The target was a bacterial DUF2750 domain-containing protein.

Target sequence: MSDPLDNIAQFTPEQRLSYLVKECILNKQVWILTDQDGCVMLNTEDEDCTPVWPNEDFAKAWATGDWSECEPKAIDLKTWHSRWTQGLEDDDVAIAVFPSENEEGLVISAQEFDFELKTKARK

Starting nanobody, numbered sequentially along the chain: EVQLVESGGGLVQAGGSLRLSCAASGFTFRRFEMDWYRQAPGKQRVVVASIFGDGFIKYSNSVKGRFTISRDNAKNTVYLQMNSLKPEDTAVYYCAAVRFDIDEPSRYYYWGQGTQVTVSS

Predicted starting complex, target first:
């Protein structure tokens, strides 16, 4: 049978969001990329965002080229709700949902992501 | 230790040009957002231009078309080419490096000491 990673390659952006949220809830953590100088941020004309992933392996797989020196870091879900959501909102930083090589996922606000995490956790 | 050292300021007549440089050390330069700010006497420090790690560039409206920000990742240096200078451009120009802190999730700025640009009529 195919590797779960092979199945992810066929996901729509909305399915990547659903998968991300479920995995973050299950594992009680959100994965970002870091280096010694802070959190990786992606910048566009329209918005700044931080990429997030459902697990370490996906984050590491994305960290190629200029990002190859970056390391995945887990932020526990309690810290995400209490500090990260507010910090990202205060600085107008959105969430890049589970990007893959050469493809950007959905971009949603930190509040929208936080809402998804909280509402889906009841299920 | 993060260090930012600006150079290239000076006195220039209106309509002239200057090129500022900011030499950076103590961090992974190629991934950092680098900004130029300026502060005119008695005014607040304001952003002039930004260049991001992915190469995206933003300018304030007051300098669009006259100033060009660039970076040389091999030399850990950011530049500001200033053309068609006006007396209103007179200010101390500051280089800044911007990170998103993990322990206190927010933007944090490292500043240079600044370089004076004076534009005479």
């Amino acid at each position: 049978m195919s590797d779960p990673l092979d199945n992810i390659a066929q996901f729509t952006p909305e399915q990547r969001l659903s998968y991300l949220v479920k995995e973050c809830i299950l594992n009680k953590q959100v994965w970002i990329l870091t280096d010694q100088d802070g959190c990786v941020m992606l910048n566009t004309e329209d918005e700044d965002c931080t990429p997030v992933w459902p697990n370490e392996d996906f984050a590491k797989a994305w960290a190629t080229g200029d990002w190859s020196e970056c390391e995945p870091k887990a932020i526990d879900l309690k810290t995400w709700h209490s500090r990260w959501t507010q910090g990202l909102e205060d600085d107008d930083v959105a969430i890049a949902v589970f990007p893959s090589e050469n493809e950007e996922g959905l971009v949603i606000s930190a509040q929208e992501f936080d809402f998804e995490l909280k509402t889906k956790a009841r299920k | 230790e993060v260090q930012l050292v600006e150079s290239g300021g000076g006195l220039v007549q209106a309509g002239g040009s200057l090129r500022l440089s900011c030499a950076a050390s103590g961090f992974t330069f190629r991934r950092f957002e680098m900004d130029w700010y300026r502060q005119a006497p008695g005014k607040q420090r304001v952003v002039v231009a930004s260049i991001f790690g992915d190469g995206f560039i933003k300018y304030s409206n007051s300098v669009k078309g006259r100033f060009t920000i660039s970076r040389d990742n091999a030399k850990n240096t950011v530049y500001l080419q200033m053309n068609s200078l006006k007396p209103e451009d007179t200010a101390v120009y500051y280089c800044a490096a911007v990170r998103f802190d993990i322990d206190e999730p927010s933007r944090y700025y490292y500043w240079g000491q600044g370089t004076q640009v004076t534009v005479s009529s």

All structures and binding outcomes here were predicted, and none was measured in an experiment.

The first candidate, P105D, was worth a look because it severely impaired predicted binding. In the binder's CDR3 loop, P105 had rested against the target's helical residues R83 and W84. The variant could not be placed reliably, so its contacts were unknown. Aspartate may have sacrificed both proline's nonpolar surface and its restraint on the loop. The starting sequence remained the working design.

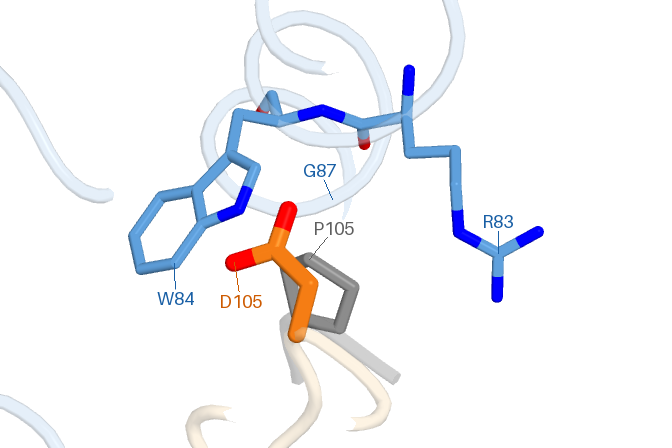
P105D laid onto the earlier pose, with the old side chain gray, the new one orange and target R83, W84 and G87 blue. Here and below, any dashes link polar atoms that lie close in one sampled model; the text follows the consensus of the predictions, so the two can differ.

With D54K and R107S in place, the binder was predicted to underperform the working design. Position 54 in CDR2 went from grazing target N43 to having no stable partner. In CDR3, serine still met target D91, but arginine's salt bridge to target D48 disappeared. Losing that charge pair was a plausible cause, although the mutations were not tested separately.

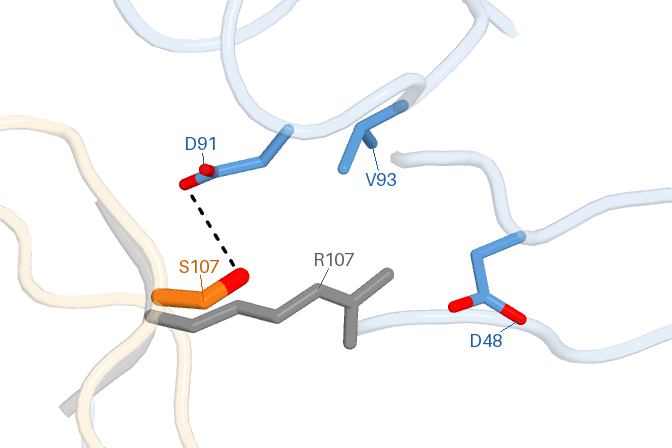
R107S beside target D48, D91 and V93.

The modelled interaction of the K58R variant gained strength over the working design. The CDR2 lysine had only brushed target T44 and D48, whereas arginine hydrogen-bonded to the T44 backbone and formed a salt bridge with D48. Since the charge was unchanged, the benefit probably came from arginine's broad guanidinium group, which can engage several partners at once. K58R was carried forward.

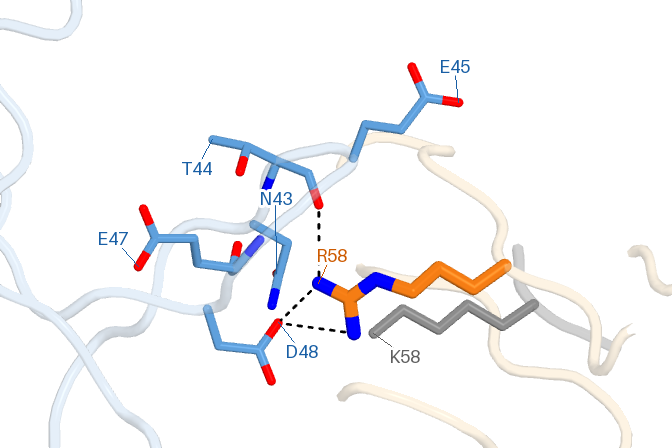
K58R with target N43, T44, E45, E47 and D48.

With E33A and F100R, the next candidate was predicted to grip the target far worse. Alanine removed a CDR1 negative charge near target D48 but made no lasting contact. In CDR3, R100 kept the backbone hydrogen bond to target C39 and gained a salt bridge to target D91, yet lost phenylalanine's packing against target M41 and W84. This largely nonpolar patch may have suited a charged group poorly, though either mutation could have contributed.

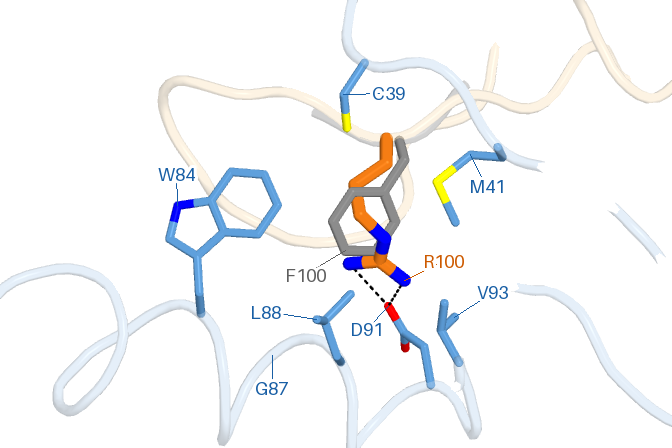
F100R among target C39, M41, W84, G87, L88, D91 and V93.

After F100M and D101N, the binder showed a gain in predicted affinity. Methionine also gave up target M41 and W84, but kept the C39 backbone bond and offered a flexible, uncharged chain to target L88 and V93. N101 just reached target C39, where aspartate had lacked a steady partner, and removed a negative charge near an acidic target. Binder R31 and R99 gained polar contacts too, but these had also appeared in the previous candidate and could not alone explain the improvement. Both mutations joined the working design.

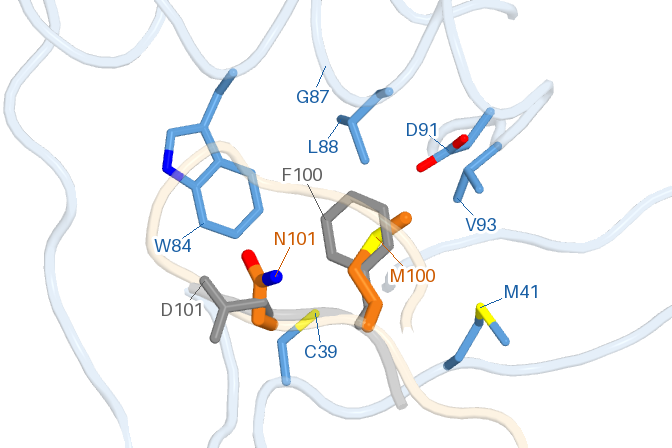
F100M and D101N with target C39, M41, W84, G87, L88, D91 and V93.

For P105S with S106E, the affinity prediction was a steep decline from the working design. S105 stayed against target W84 and hydrogen-bonded to the target R83 backbone, but lost proline's contact with target G87. Position 106 still skimmed target D91, now with a like charge. A looser loop, charge repulsion or both may have outweighed the new bond.

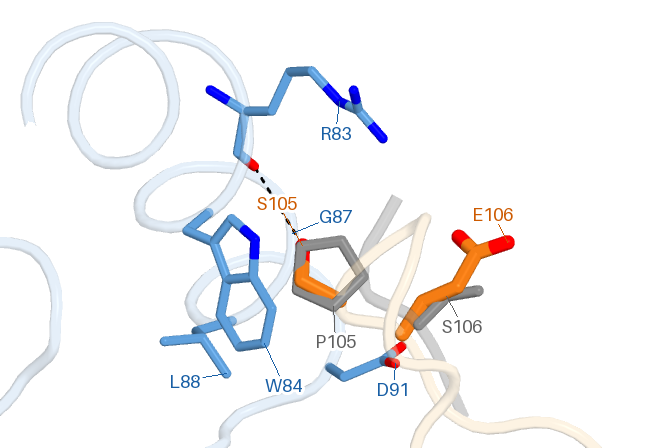
P105S and S106E near target R83, W84, G87, L88 and D91.

The pairing of E104A and R107N deserved a look because it weakened predicted binding. Binder position 104 made only marginal contact before and after. N107 remained against target D91 but gave up the salt bridge to target D48. The echo of R107S suggested that a long, positive side chain mattered here, although each replacement had come with another mutation.

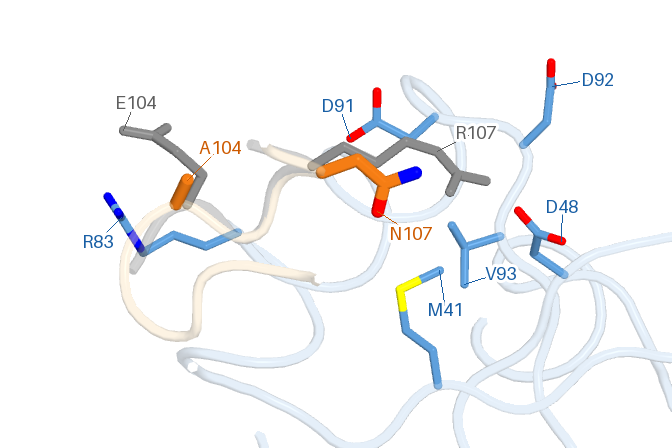
R107N and E104A with target M41, D48, R83, D91, D92 and V93.

With R31S and F32V in place, the modelled binder fell far short of the working design. In CDR1, R31 had formed salt bridges with target D35 and E69, bonded to the target D66 backbone and lain against target W67 and C70. Binder F32 had covered target D37. No dependable pose emerged for the variant, but the shorter side chains presumably could not sustain this network.

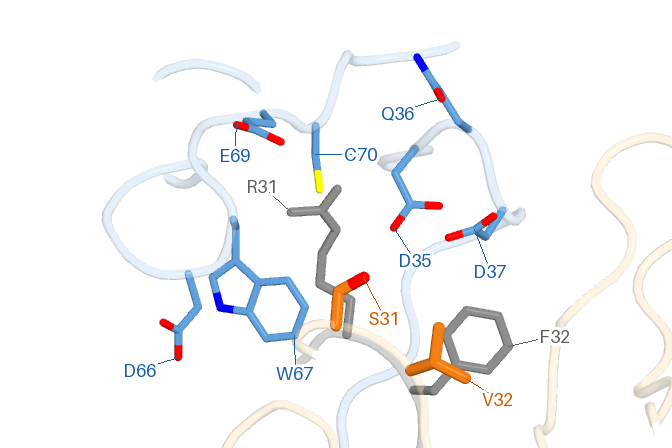
R31S and F32V with target D35, Q36, D37, D66, W67, E69 and C70.

The D103F variant's computed interaction kept about the strength of the working design. This CDR3 aspartate had hydrogen-bonded to target R83 through its own backbone, while phenylalanine merely grazed that residue. The bond therefore seemed dispensable, but the mutation was not adopted.

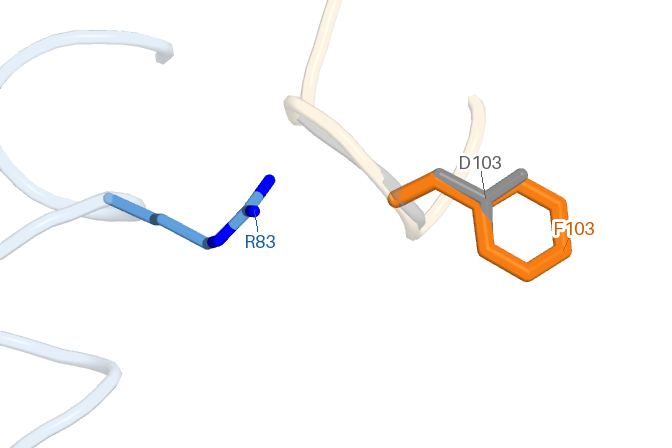
D103F next to target R83.

With R30S, the binder was expected to hold the target about as well as before. A CDR1 salt bridge to target E69 gave way to a faint contact with target D66. The bridge may have added little because binder R31 already engaged E69. The working design kept R30.

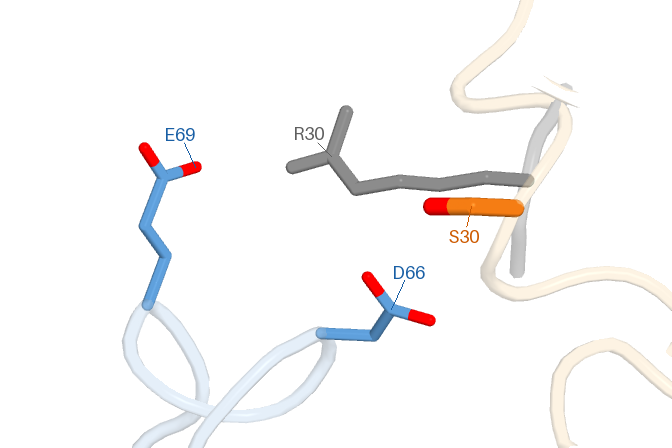
R30S near target D66 and E69.

After F32L and E33M, the binder showed a large loss in predicted affinity. Leucine scarcely reached target D37, against which phenylalanine had packed. Methionine replaced the like-charge pairing with target D48 by packing against it. The lost aromatic contact may have been costly, as F32V had also hinted, but a nonpolar group beside a carboxylate could have carried its own penalty.

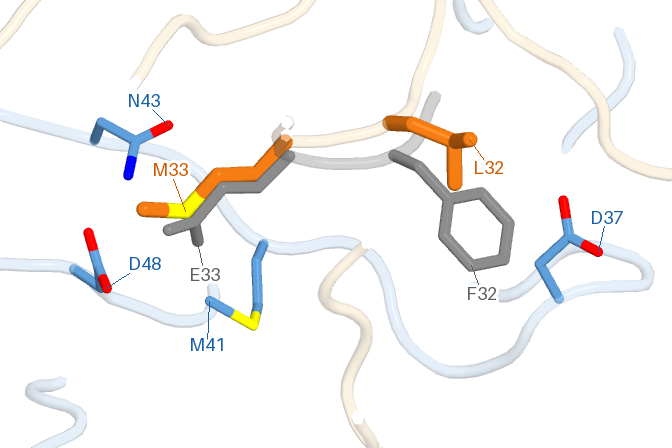
E33M and F32L with target D37, M41, N43 and D48.

For D103S, predicted affinity showed no real departure from the working design. Serine preserved the hydrogen bond to target R83, which used the binder's backbone. Together with D103F, this suggested that the side chain mattered little. D103 stayed.

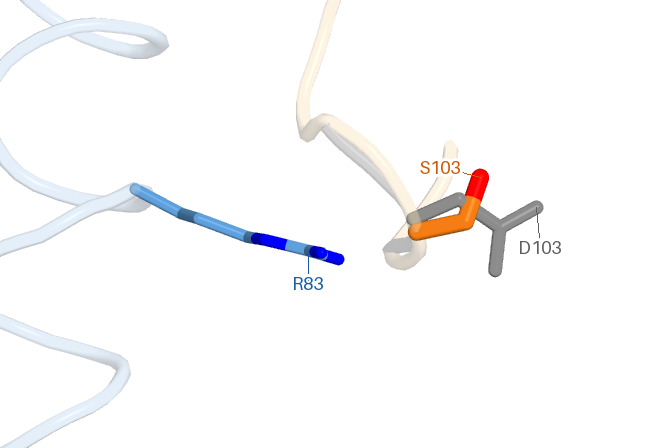
D103S next to target R83.

F52Q with S106N merited a look because it sharply reduced predicted binding. In CDR2, glutamine retained phenylalanine's contact with target N43 and added a hydrogen bond, while position 106 remained at the fringe of target D91. These local contacts did not explain the result. Elsewhere, binder I102 traded target C39 and W84 for T34, and binder P105 left target G87, so CDR3 may have been less well seated.

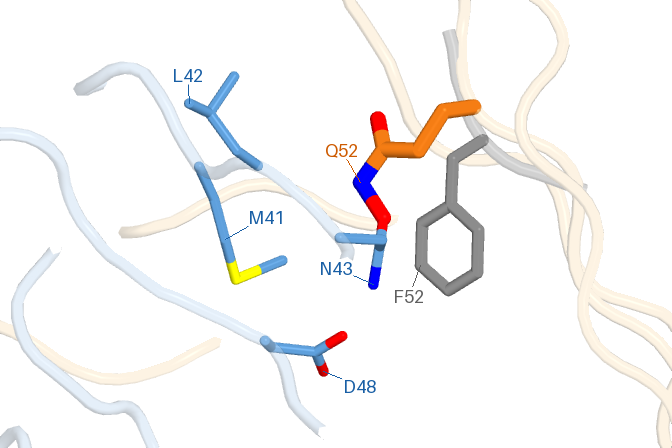
F52Q with target M41, L42, N43 and D48.

With R99G and D103K in place, the candidate was predicted to trail the working design by a wide margin. In CDR3, R99 had formed a salt bridge with target D35, lain along target D37 and G38, and bonded to the target backbone at G38 and C39. Glycine kept none of this, and K103 only brushed target R83. Given the earlier tolerance at 103, R99G was the likelier cause, though lysine beside R83 could also have been unfavorable.

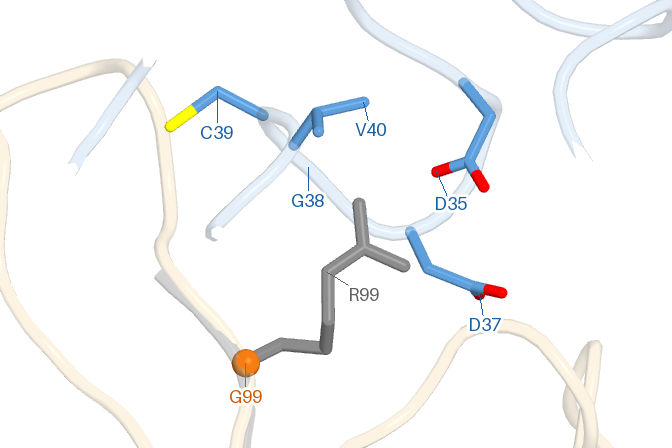
R99G beside target D35, D37, G38, C39 and V40.

The variant carrying E33R and E104T made a stronger modelled interaction than the working design. Binder E33 had held a negative charge near target D48, and arginine turned this into a salt bridge while packing against target M41. T104, like the glutamate before it, made only glancing contacts around target R83. Charge reversal was the more persuasive explanation, since neither alanine nor methionine at 33 could offer that bridge, but it was never isolated. Both mutations were kept.

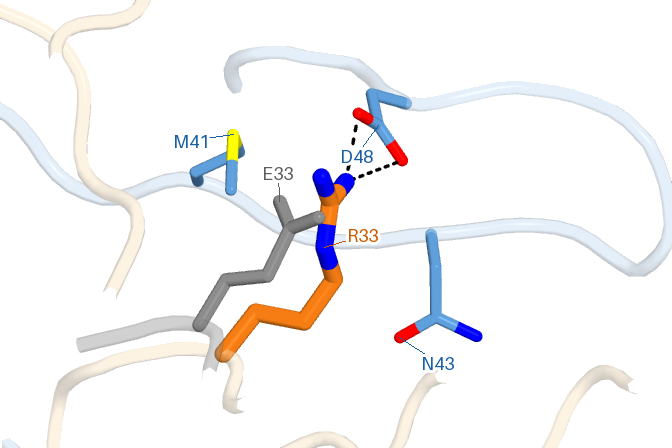
E33R with target M41, N43 and D48.

The best design thus combined E33R, K58R, F100M, D101N and E104T. It had a confidently modelled interface and was predicted to bind far better than the starting nanobody.

Final sequence: EVQLVESGGGLVQAGGSLRLSCAASGFTFRRFRMDWYRQAPGKQRVVVASIFGDGFIRYSNSVKGRFTISRDNAKNTVYLQMNSLKPEDTAVYYCAAVRMNIDTPSRYYYWGQGTQVTVSS

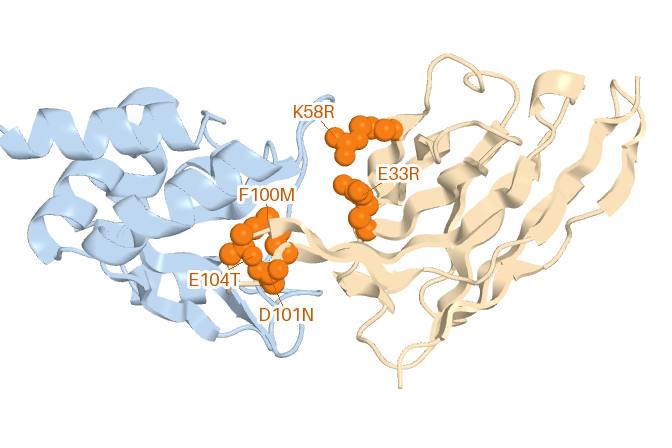
The final complex, with the target pale blue, the binder pale orange and the side chains changed from the start as orange spheres.

Overall, the predictions favored arginines facing the target's acidic loops: binder R31 at target D35 and E69, binder R99 at target D35 and the nearby backbone, and binder R33, R58 and R107 around target D48. Of these, only R58 had its benefit isolated. They also favored nonpolar CDR3 residues, with binder M100 bonded through its backbone to target C39 and nestled against target M41, L88 and V93, and binder I102 and P105 against target W84. The binder's aromatic F32 covered target D37, while F52 and the untested F56 lined the target loop from N43 to E45.

Binder positions 30 and 103 tolerated the single mutations tried. The changes to avoid, mostly inferred from paired mutations, were replacing P105, shortening R31, R99 or R107, putting a charge at 100, removing the rings at 32 or 52, and leaving an acidic side chain facing target D48.